The target was the Phage-Barnase-EndoU-ColicinE5/D-RelE like nuclease 3 domain-containing protein.

Target sequence: MLMRPKRIISHEFESIFNGNIILDYDIEQKLNNKHKVYKEDLLDVISDPYLIVMRATQKSPINTSRITSSGIVYEILCESESNRVMFVVGRLFKDGNLFIITAYWANNSLAAFYYQESEALRNE

Starting minibinder sequence: MSAERRAIVQRARELNKKIIRGEATEEDIAEYLALLAQLSPELAERMFPLLRKALARVRGVSRSPEEAERFLREALRRGGAGRARRR

Predicted starting complex, target first:
């Protein structure tokens, strides 16, 4: 076995997530304008059965909310129906709601990581 | 990816959207679990607890925990049988 640099914990996330996405107006405007990520894109990618979930305790280029202590921050890699990979950061509260902190379309490196980690499931 | 597998994924995404929106029936949840089991037994097991919660939220007649478990296990079994035939 090899030690992985990131811990895949989709099971932990899935045991709490209730399917509800919270997208505040200010964050939505930022995603639209800076990242060209729209609400419908988020609803699309979150339905990906092969999504990869990690805790945001690793050194991420996206600011992890260590300062805000409620809920758990997850990093999620997910594919749209058009086969684009999105990187989503969200805070999962105990009631199962996922508050979106940020999201952007993955660069080639993140996309490659998504396909690498999901390869076995996608090809079965 | 085969055309058949792509169709399964597409149907699963449609059902998951209904589940997320709170619009799914018990049959939708069972079909979704069966499709996941066809795609990957590991994926189906990961999603099982969430689908148990979703089933408990379906409007109408509530199932006992034991009935809900049997209902979902049957769907899992059907999907597994479908997977075996396709491999």
């Amino acid at each position: 076995m090899l030690m992985r640099p990131k811990r895949i914990i989709s099971h932990e996330f899935e045991s709490i997530f209730n399917g509800n996405i919270i997208l505040d107006y200010d964050i939505e405007q930022k995603l639209n304008n800076k990242h060209k990520v729209y609400k419908e894109d988020l609803l699309d990618v979150i339905s990906d059965p092969y999504l990869i979930v990690m805790r945001a305790t690793q050194k991420s280029p996206i600011n992890t909310s260590r300062i805000t202590s409620s809920g758990i921050v997850y990093e999620i890699l997910c594919e749209s129906e058009s086969n684009r990979v999105m990187f989503v950061v969200g805070r999962l509260f105990k009631d199962g709601n996922l508050f979106i902190i940020t999201a952007y379309w993955a660069n080639n490196s993140l996309a490659a990581f998504y396909y690498q980690e999901s390869e076995a499931l996608r090809n079965e | 990816m085969s055309a058949e597998r792509r169709a399964i994924v597409q149907r699963a995404r449609e059902l998951n959207k209904k589940i997320i929106r709170g619009e799914a029936t018990e049959e939708d949840i069972a079909e979704y679990l069966a499709l996941l089991a066809q795609l990957s037994p590991e994926l189906a097991e990961r999603m099982f607890p969430l689908l148990r919660k979703a089933l408990a939220r379906v409007r109408g007649v509530s199932r006992s925990p034991e009935e809900a478990e049997r209902f979902l296990r049957e769907a899992l079994r059907r999907g597994g049988a479908g997977r075996a035939r396709r491999r």

All structures and effects on binding were predicted computationally, and none was measured.

The first round tested L50F in helix 3 of the binder. L50 had no assignable contacts, because the starting design could not be placed reliably on the target. Introducing L50F greatly increased predicted affinity, and the variant became the parent. F50 lay against target F17, N18 and G19, suggesting that its broad, flat ring anchored the helix where leucine could not.

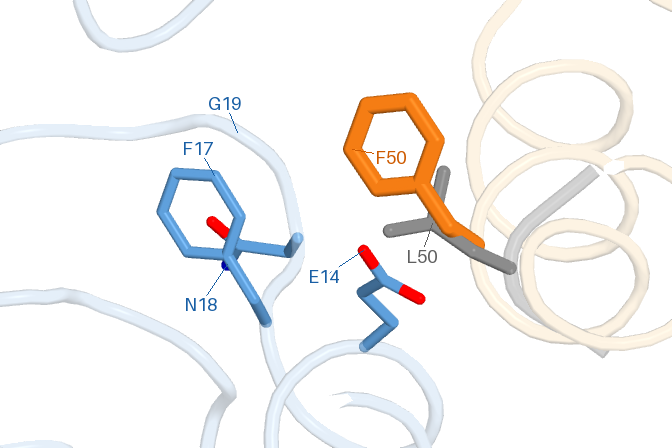
L50F near target E14, F17, N18 and G19, with the old side chain in gray, the new one in orange and target residues in blue. These views use one predicted model apiece and draw its polar contacts as dashes; some don't hold up in repeat predictions, and the text doesn't count them.

Round 2 tested R5E in helix 1, where R5 had hydrogen-bonded to the backbone of target L121 and R122. Affinity was predicted to fall should the binder carry this mutation. E5 formed a salt bridge with target R122, and binder S40 bonded to the L121 backbone, but binder V9 lost contact with target Y50. Glutamate cannot donate hydrogen bonds to backbone carbonyls, and the new interactions apparently did not compensate.

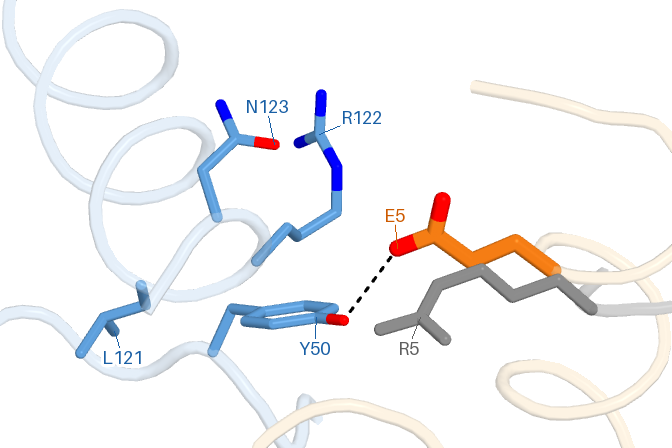
R5E beside target Y50, L121, R122 and N123.

In round 3, S40D altered a binder loop residue that had only grazed target L121. Modelled with the target, the variant seemed a much weaker binder. It had no reliable binding position, which so light a contact does not readily explain. A new negative charge near target E124 may have been unfavorable.

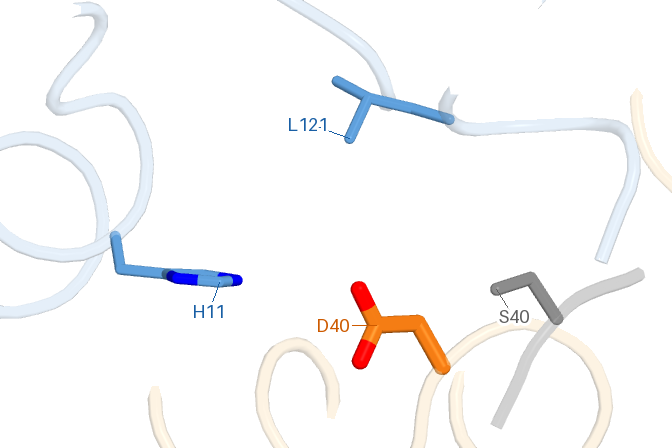
S40D with target H11 and L121.

Round 4 examined R57G in helix 3, where R57 had hydrogen-bonded to the backbone of target N18. Introducing glycine decreased predicted affinity. G57 made no lasting contact with the target, so the cost probably reflected the missing bond, perhaps together with glycine's tendency to loosen helices.

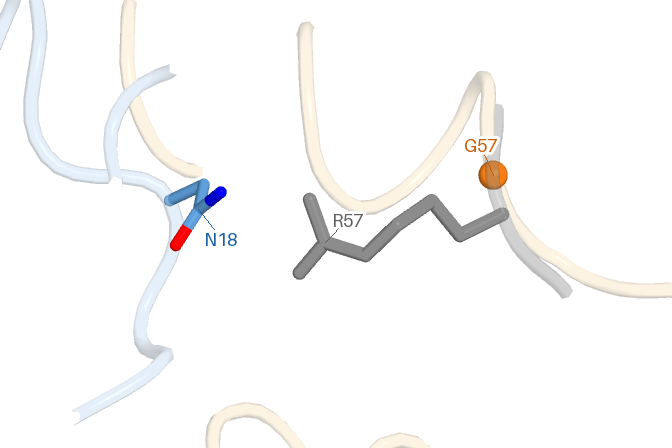
R57G beside target N18.

In round 5, K53P replaced a helix 3 lysine that had hydrogen-bonded to the backbone of target S15, I16 and F17. With this mutation in the binder, affinity was expected to fall steeply. P53 did not engage the target steadily, and packing was lost between binder I20 and target I46, and between binder F50 and target F17. Proline lacks lysine's hydrogen-bond donor and probably also distorted the helix.

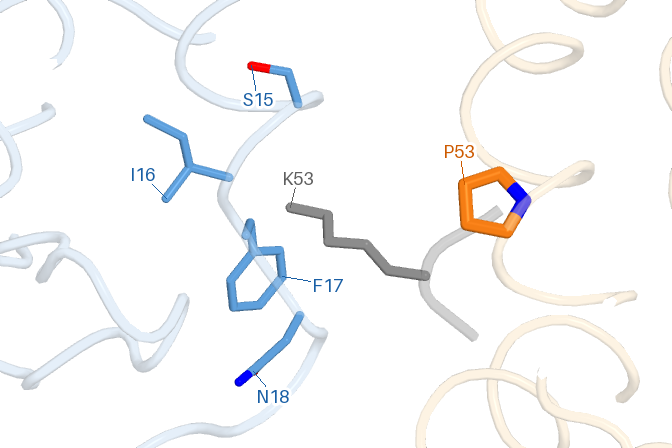
K53P near target S15, I16, F17 and N18.

Round 6 tested R5K, again replacing the arginine bonded to the backbone of target L121 and R122. The modelled variant appeared to bind more strongly and became the parent, carrying both L50F and R5K. K5 bonded to the backbone of target R122 and E124. Binder V9 gained contact with target P49, and binder K53 exchanged its backbone bond to target I16 for one to E14. The shorter lysine retained a positively charged donor and may have let helix 1 seat better.

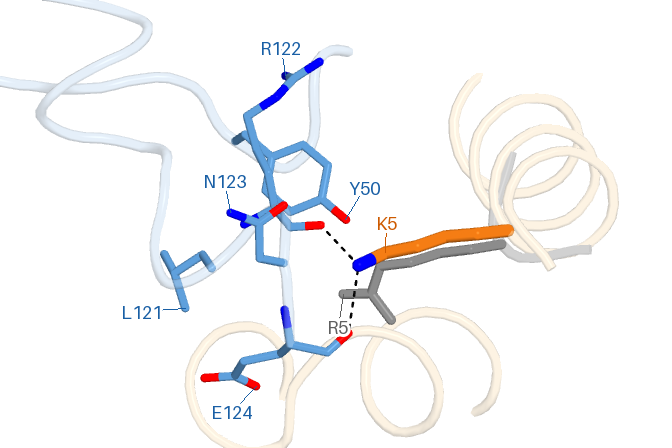
R5K with target Y50 and L121 through E124.

In round 7, R83H changed a helix 4 residue in marginal contact with target E124. Introducing it lowered computed affinity. H83 had no persistent target contact, while binder K53 regained its backbone bond to target I16 but lost those to E14 and F17. The shorter, mostly neutral histidine may have forfeited an attraction to E124, although this would not explain the distant changes.

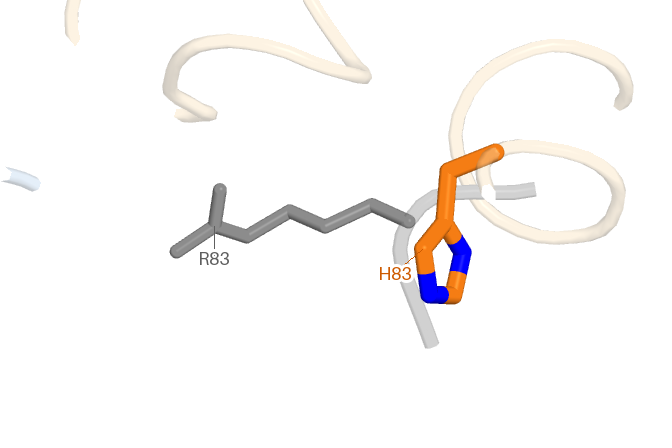
R83H, with the parent laid onto the variant's pose and no target residue close enough to draw.

Round 8 tested R13H in helix 1. R13 had formed salt bridges with target D44, D48 and E81, hydrogen-bonded to the backbone of D44 and E79, and rested against S47, D48 and E81. Should the binder carry histidine here, its affinity was predicted to drop sharply. No dependable complex emerged, probably because histidine lacked the reach and charge to span this acidic patch.

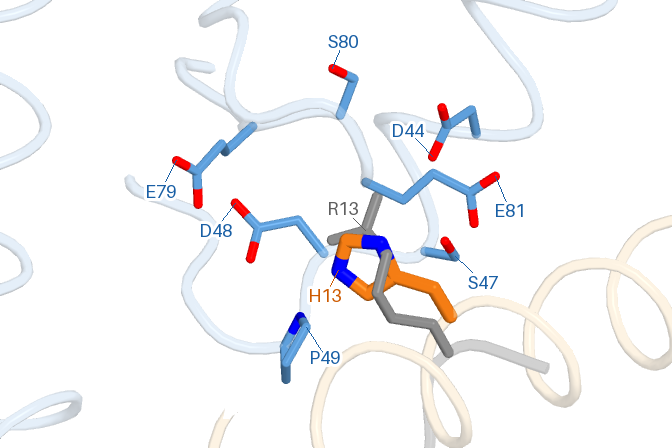
R13H among target D44, S47, D48, E79 and E81.

In round 9, K5L replaced the lysine bonded to the backbone of target R122 and E124. In the modelled complex, the variant seemed a far weaker binder. L5 found no stable partner, and binder V9, R13 and K53 lost contacts with target P49, S47 and E14, respectively. Together with R5E and R5K, this suggested that the target's C-terminal end favored a positively charged hydrogen-bond donor.

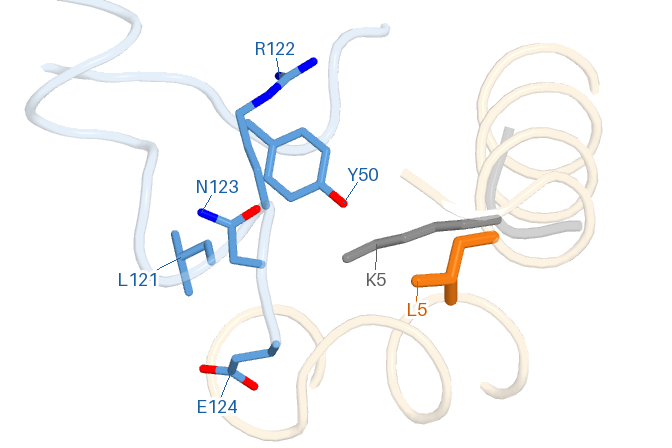
K5L with target Y50 and L121 through E124.

Round 10 examined K17A in helix 1, where K17 had touched target S47 and formed a salt bridge with E81. Introducing alanine greatly decreased predicted affinity. The binder no longer settled into a well-defined position, which implied that R13 needed the support of this neighboring lysine at the acidic patch.

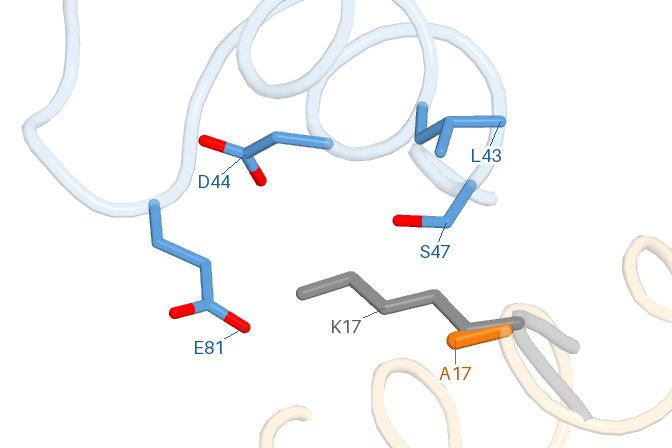
K17A laid onto the parent's pose, with target L43, D44, S47 and E81.

In round 11, I20F changed a helix 1 residue that had rested on target G19. Affinity was expected to fall markedly if the binder carried it. F20 reached target F17 and I46 as well as G19, but binder F50, K53 and R57 lost contacts with target F17, E14 and N18, respectively. The larger ring appeared to gain its own packing by displacing helix 3.

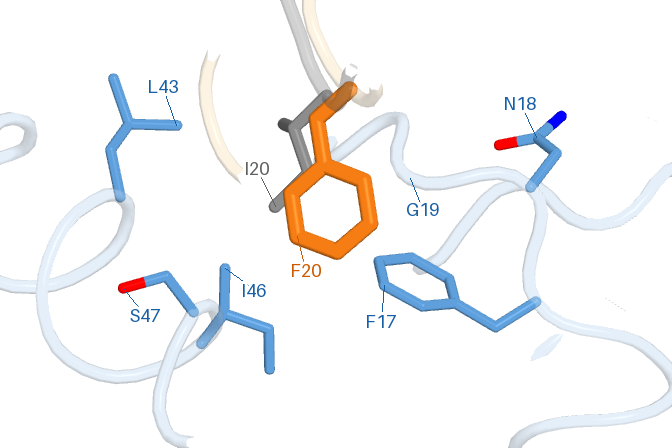
I20F near target F17, N18, G19 and I46.

Round 12 tested N16F in helix 1, where N16 had lain against target S47. Modelled in complex, the variant seemed a stronger binder, and N16F joined L50F and R5K in the parent. F16 covered target I46 as well as S47, and binder R13 gained a hydrogen bond to S47. Binder K53 lost its bond to target E14, and binder R57 its packing against target N18. The added hydrophobic contact and the new R13 bond probably outweighed these losses.

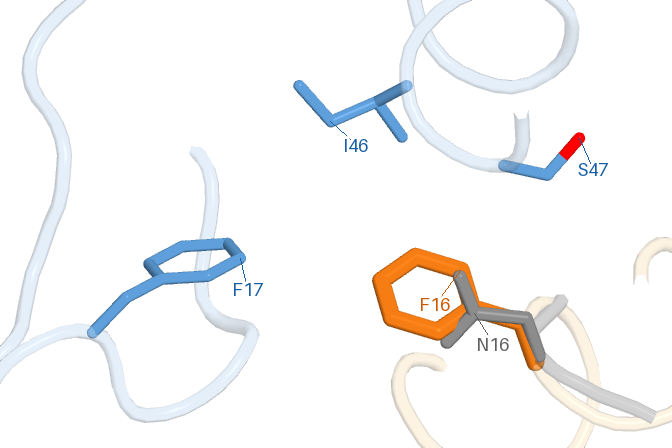
N16F beside target F17, I46 and S47.

In round 13, L43M replaced a helix 3 leucine seated against target P49 and Y50. Introducing methionine reduced predicted affinity. M43 kept those contacts and reached target L121, but binder E42 lost its own contact with L121, and binder R46 its bond to the target P49 backbone. The longer, more flexible side chain may have intruded on its neighbors.

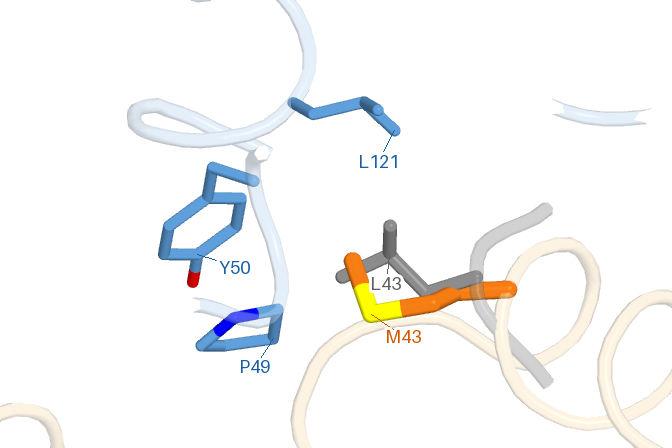
L43M with target P49, Y50 and L121.

Round 14 tested R13N, replacing the arginine that bridged target D44, D48 and E81 and hydrogen-bonded to S47 and the backbone of D44 and E79. With asparagine in its place, affinity was predicted to fall steeply. The variant could not be positioned with confidence. As with histidine, a shorter side chain without a stable positive charge seemed unable to hold the acidic patch.

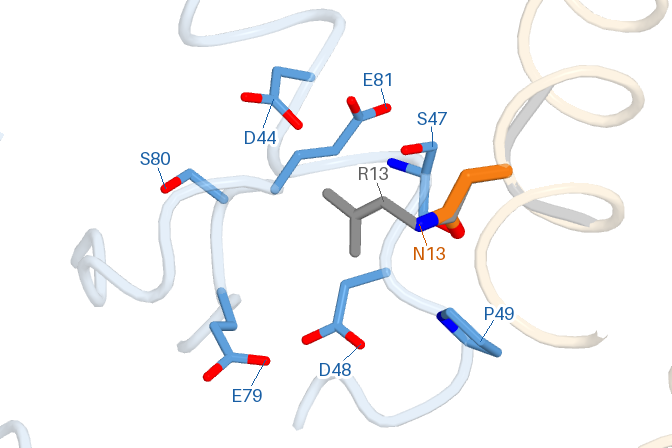
R13N laid onto the parent's pose, with target D44, S47, D48, E79 and E81.

In round 15, F50W changed the ring that lay across target F17, N18 and G19. The modelled variant appeared to bind more weakly. W50 hydrogen-bonded to the F17 backbone but packed only against N18. Binder P49 lost contact with target S15, and binder K53 and R57 lost their backbone bonds to target F17 and N18, respectively. Tryptophan was probably too bulky for a surface that suited phenylalanine.

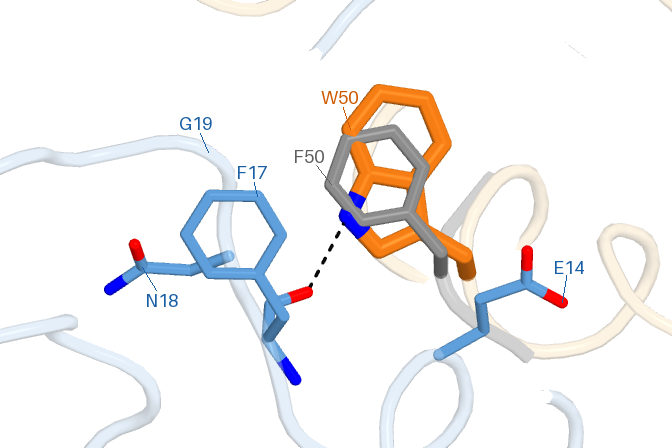
F50W near target E14, F17, N18 and G19.

Round 16 examined L39K in helix 2, where L39 had just brushed target Y50 and E124. Introducing lysine sharply decreased computed affinity. The variant had no reliable binding arrangement, a result that those faint contacts do not explain. Lysine may have disturbed the binder's own hydrophobic packing or been repelled by nearby target R122.

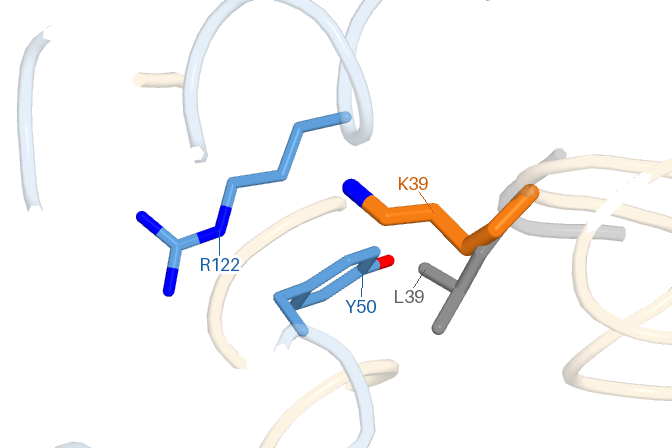
L39K with target Y50 and R122.

In round 17, L43I replaced the leucine lying against target P49 and Y50. Affinity was predicted to hold roughly steady should the binder carry this mutation, and the parent was retained. I43 contacted target Y50 and L121, while binder L39 took up packing against target P49, possibly in compensation. Binder R46 lost its bond to the target P49 backbone here too, so that loss alone was unlikely to explain the L43M result.

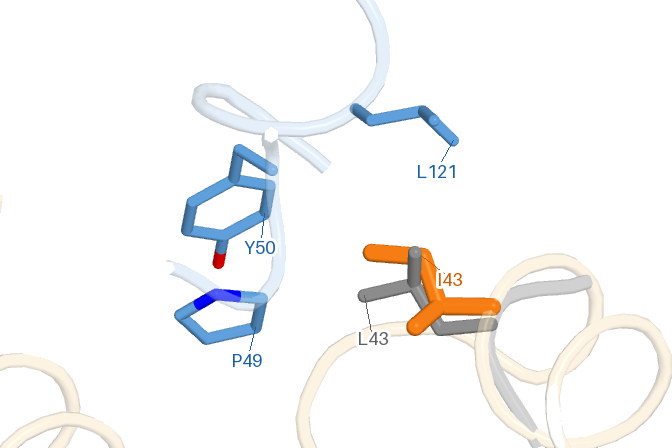
L43I with target P49, Y50 and L121.

The best design carried R5K, N16F and L50F. It had a confidently modelled interface and was predicted to bind far better than the starting design.

Final sequence: MSAEKRAIVQRARELFKKIIRGEATEEDIAEYLALLAQLSPELAERMFPFLRKALARVRGVSRSPEEAERFLREALRRGGAGRARRR

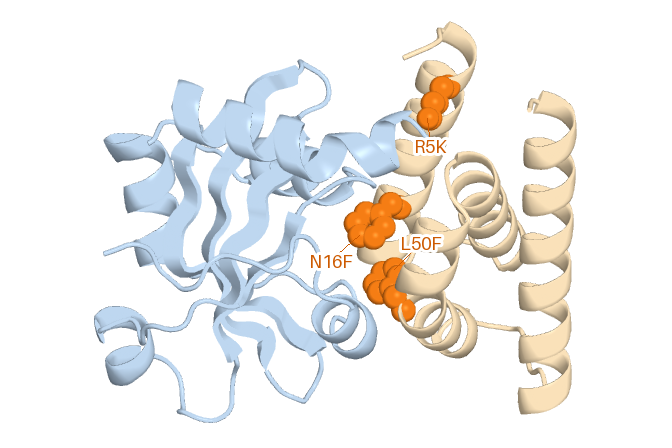
The final complex, with the target in pale blue, the binder in pale orange and the side chains introduced by R5K, N16F and L50F as orange spheres.

Overall, the predictions favored an interface carried by binder helices 1 and 3. The target's acidic patch at D44, D48 and E81 called for long, positively charged side chains, supplied by binder R13 and K17. Basic residues also suited the target's exposed backbone, with binder K53 and R57 bonding to target S15, F17 and N18, and binder K5, preferred over arginine, bonding to target R122 and E124. In the final model, binder R46 and R83 added salt bridges to target E14 and E124, respectively.

For packing, the predictions favored phenylalanine at binder position 50, against target F17 through G19, and at position 16, against target I46 and S47. Medium-sized aliphatic residues suited binder positions 20 and 43, with either leucine or isoleucine serving at 43, beside target Y50. The predictions disfavored removing interfacial positive charges, placing proline or glycine at the contacts of helix 3, and introducing lysine at binder position 39 or aspartate at 40. They also disfavored bulkier or longer side chains at binder positions 20, 43 and 50, where new contacts came at the expense of those made by neighboring residues.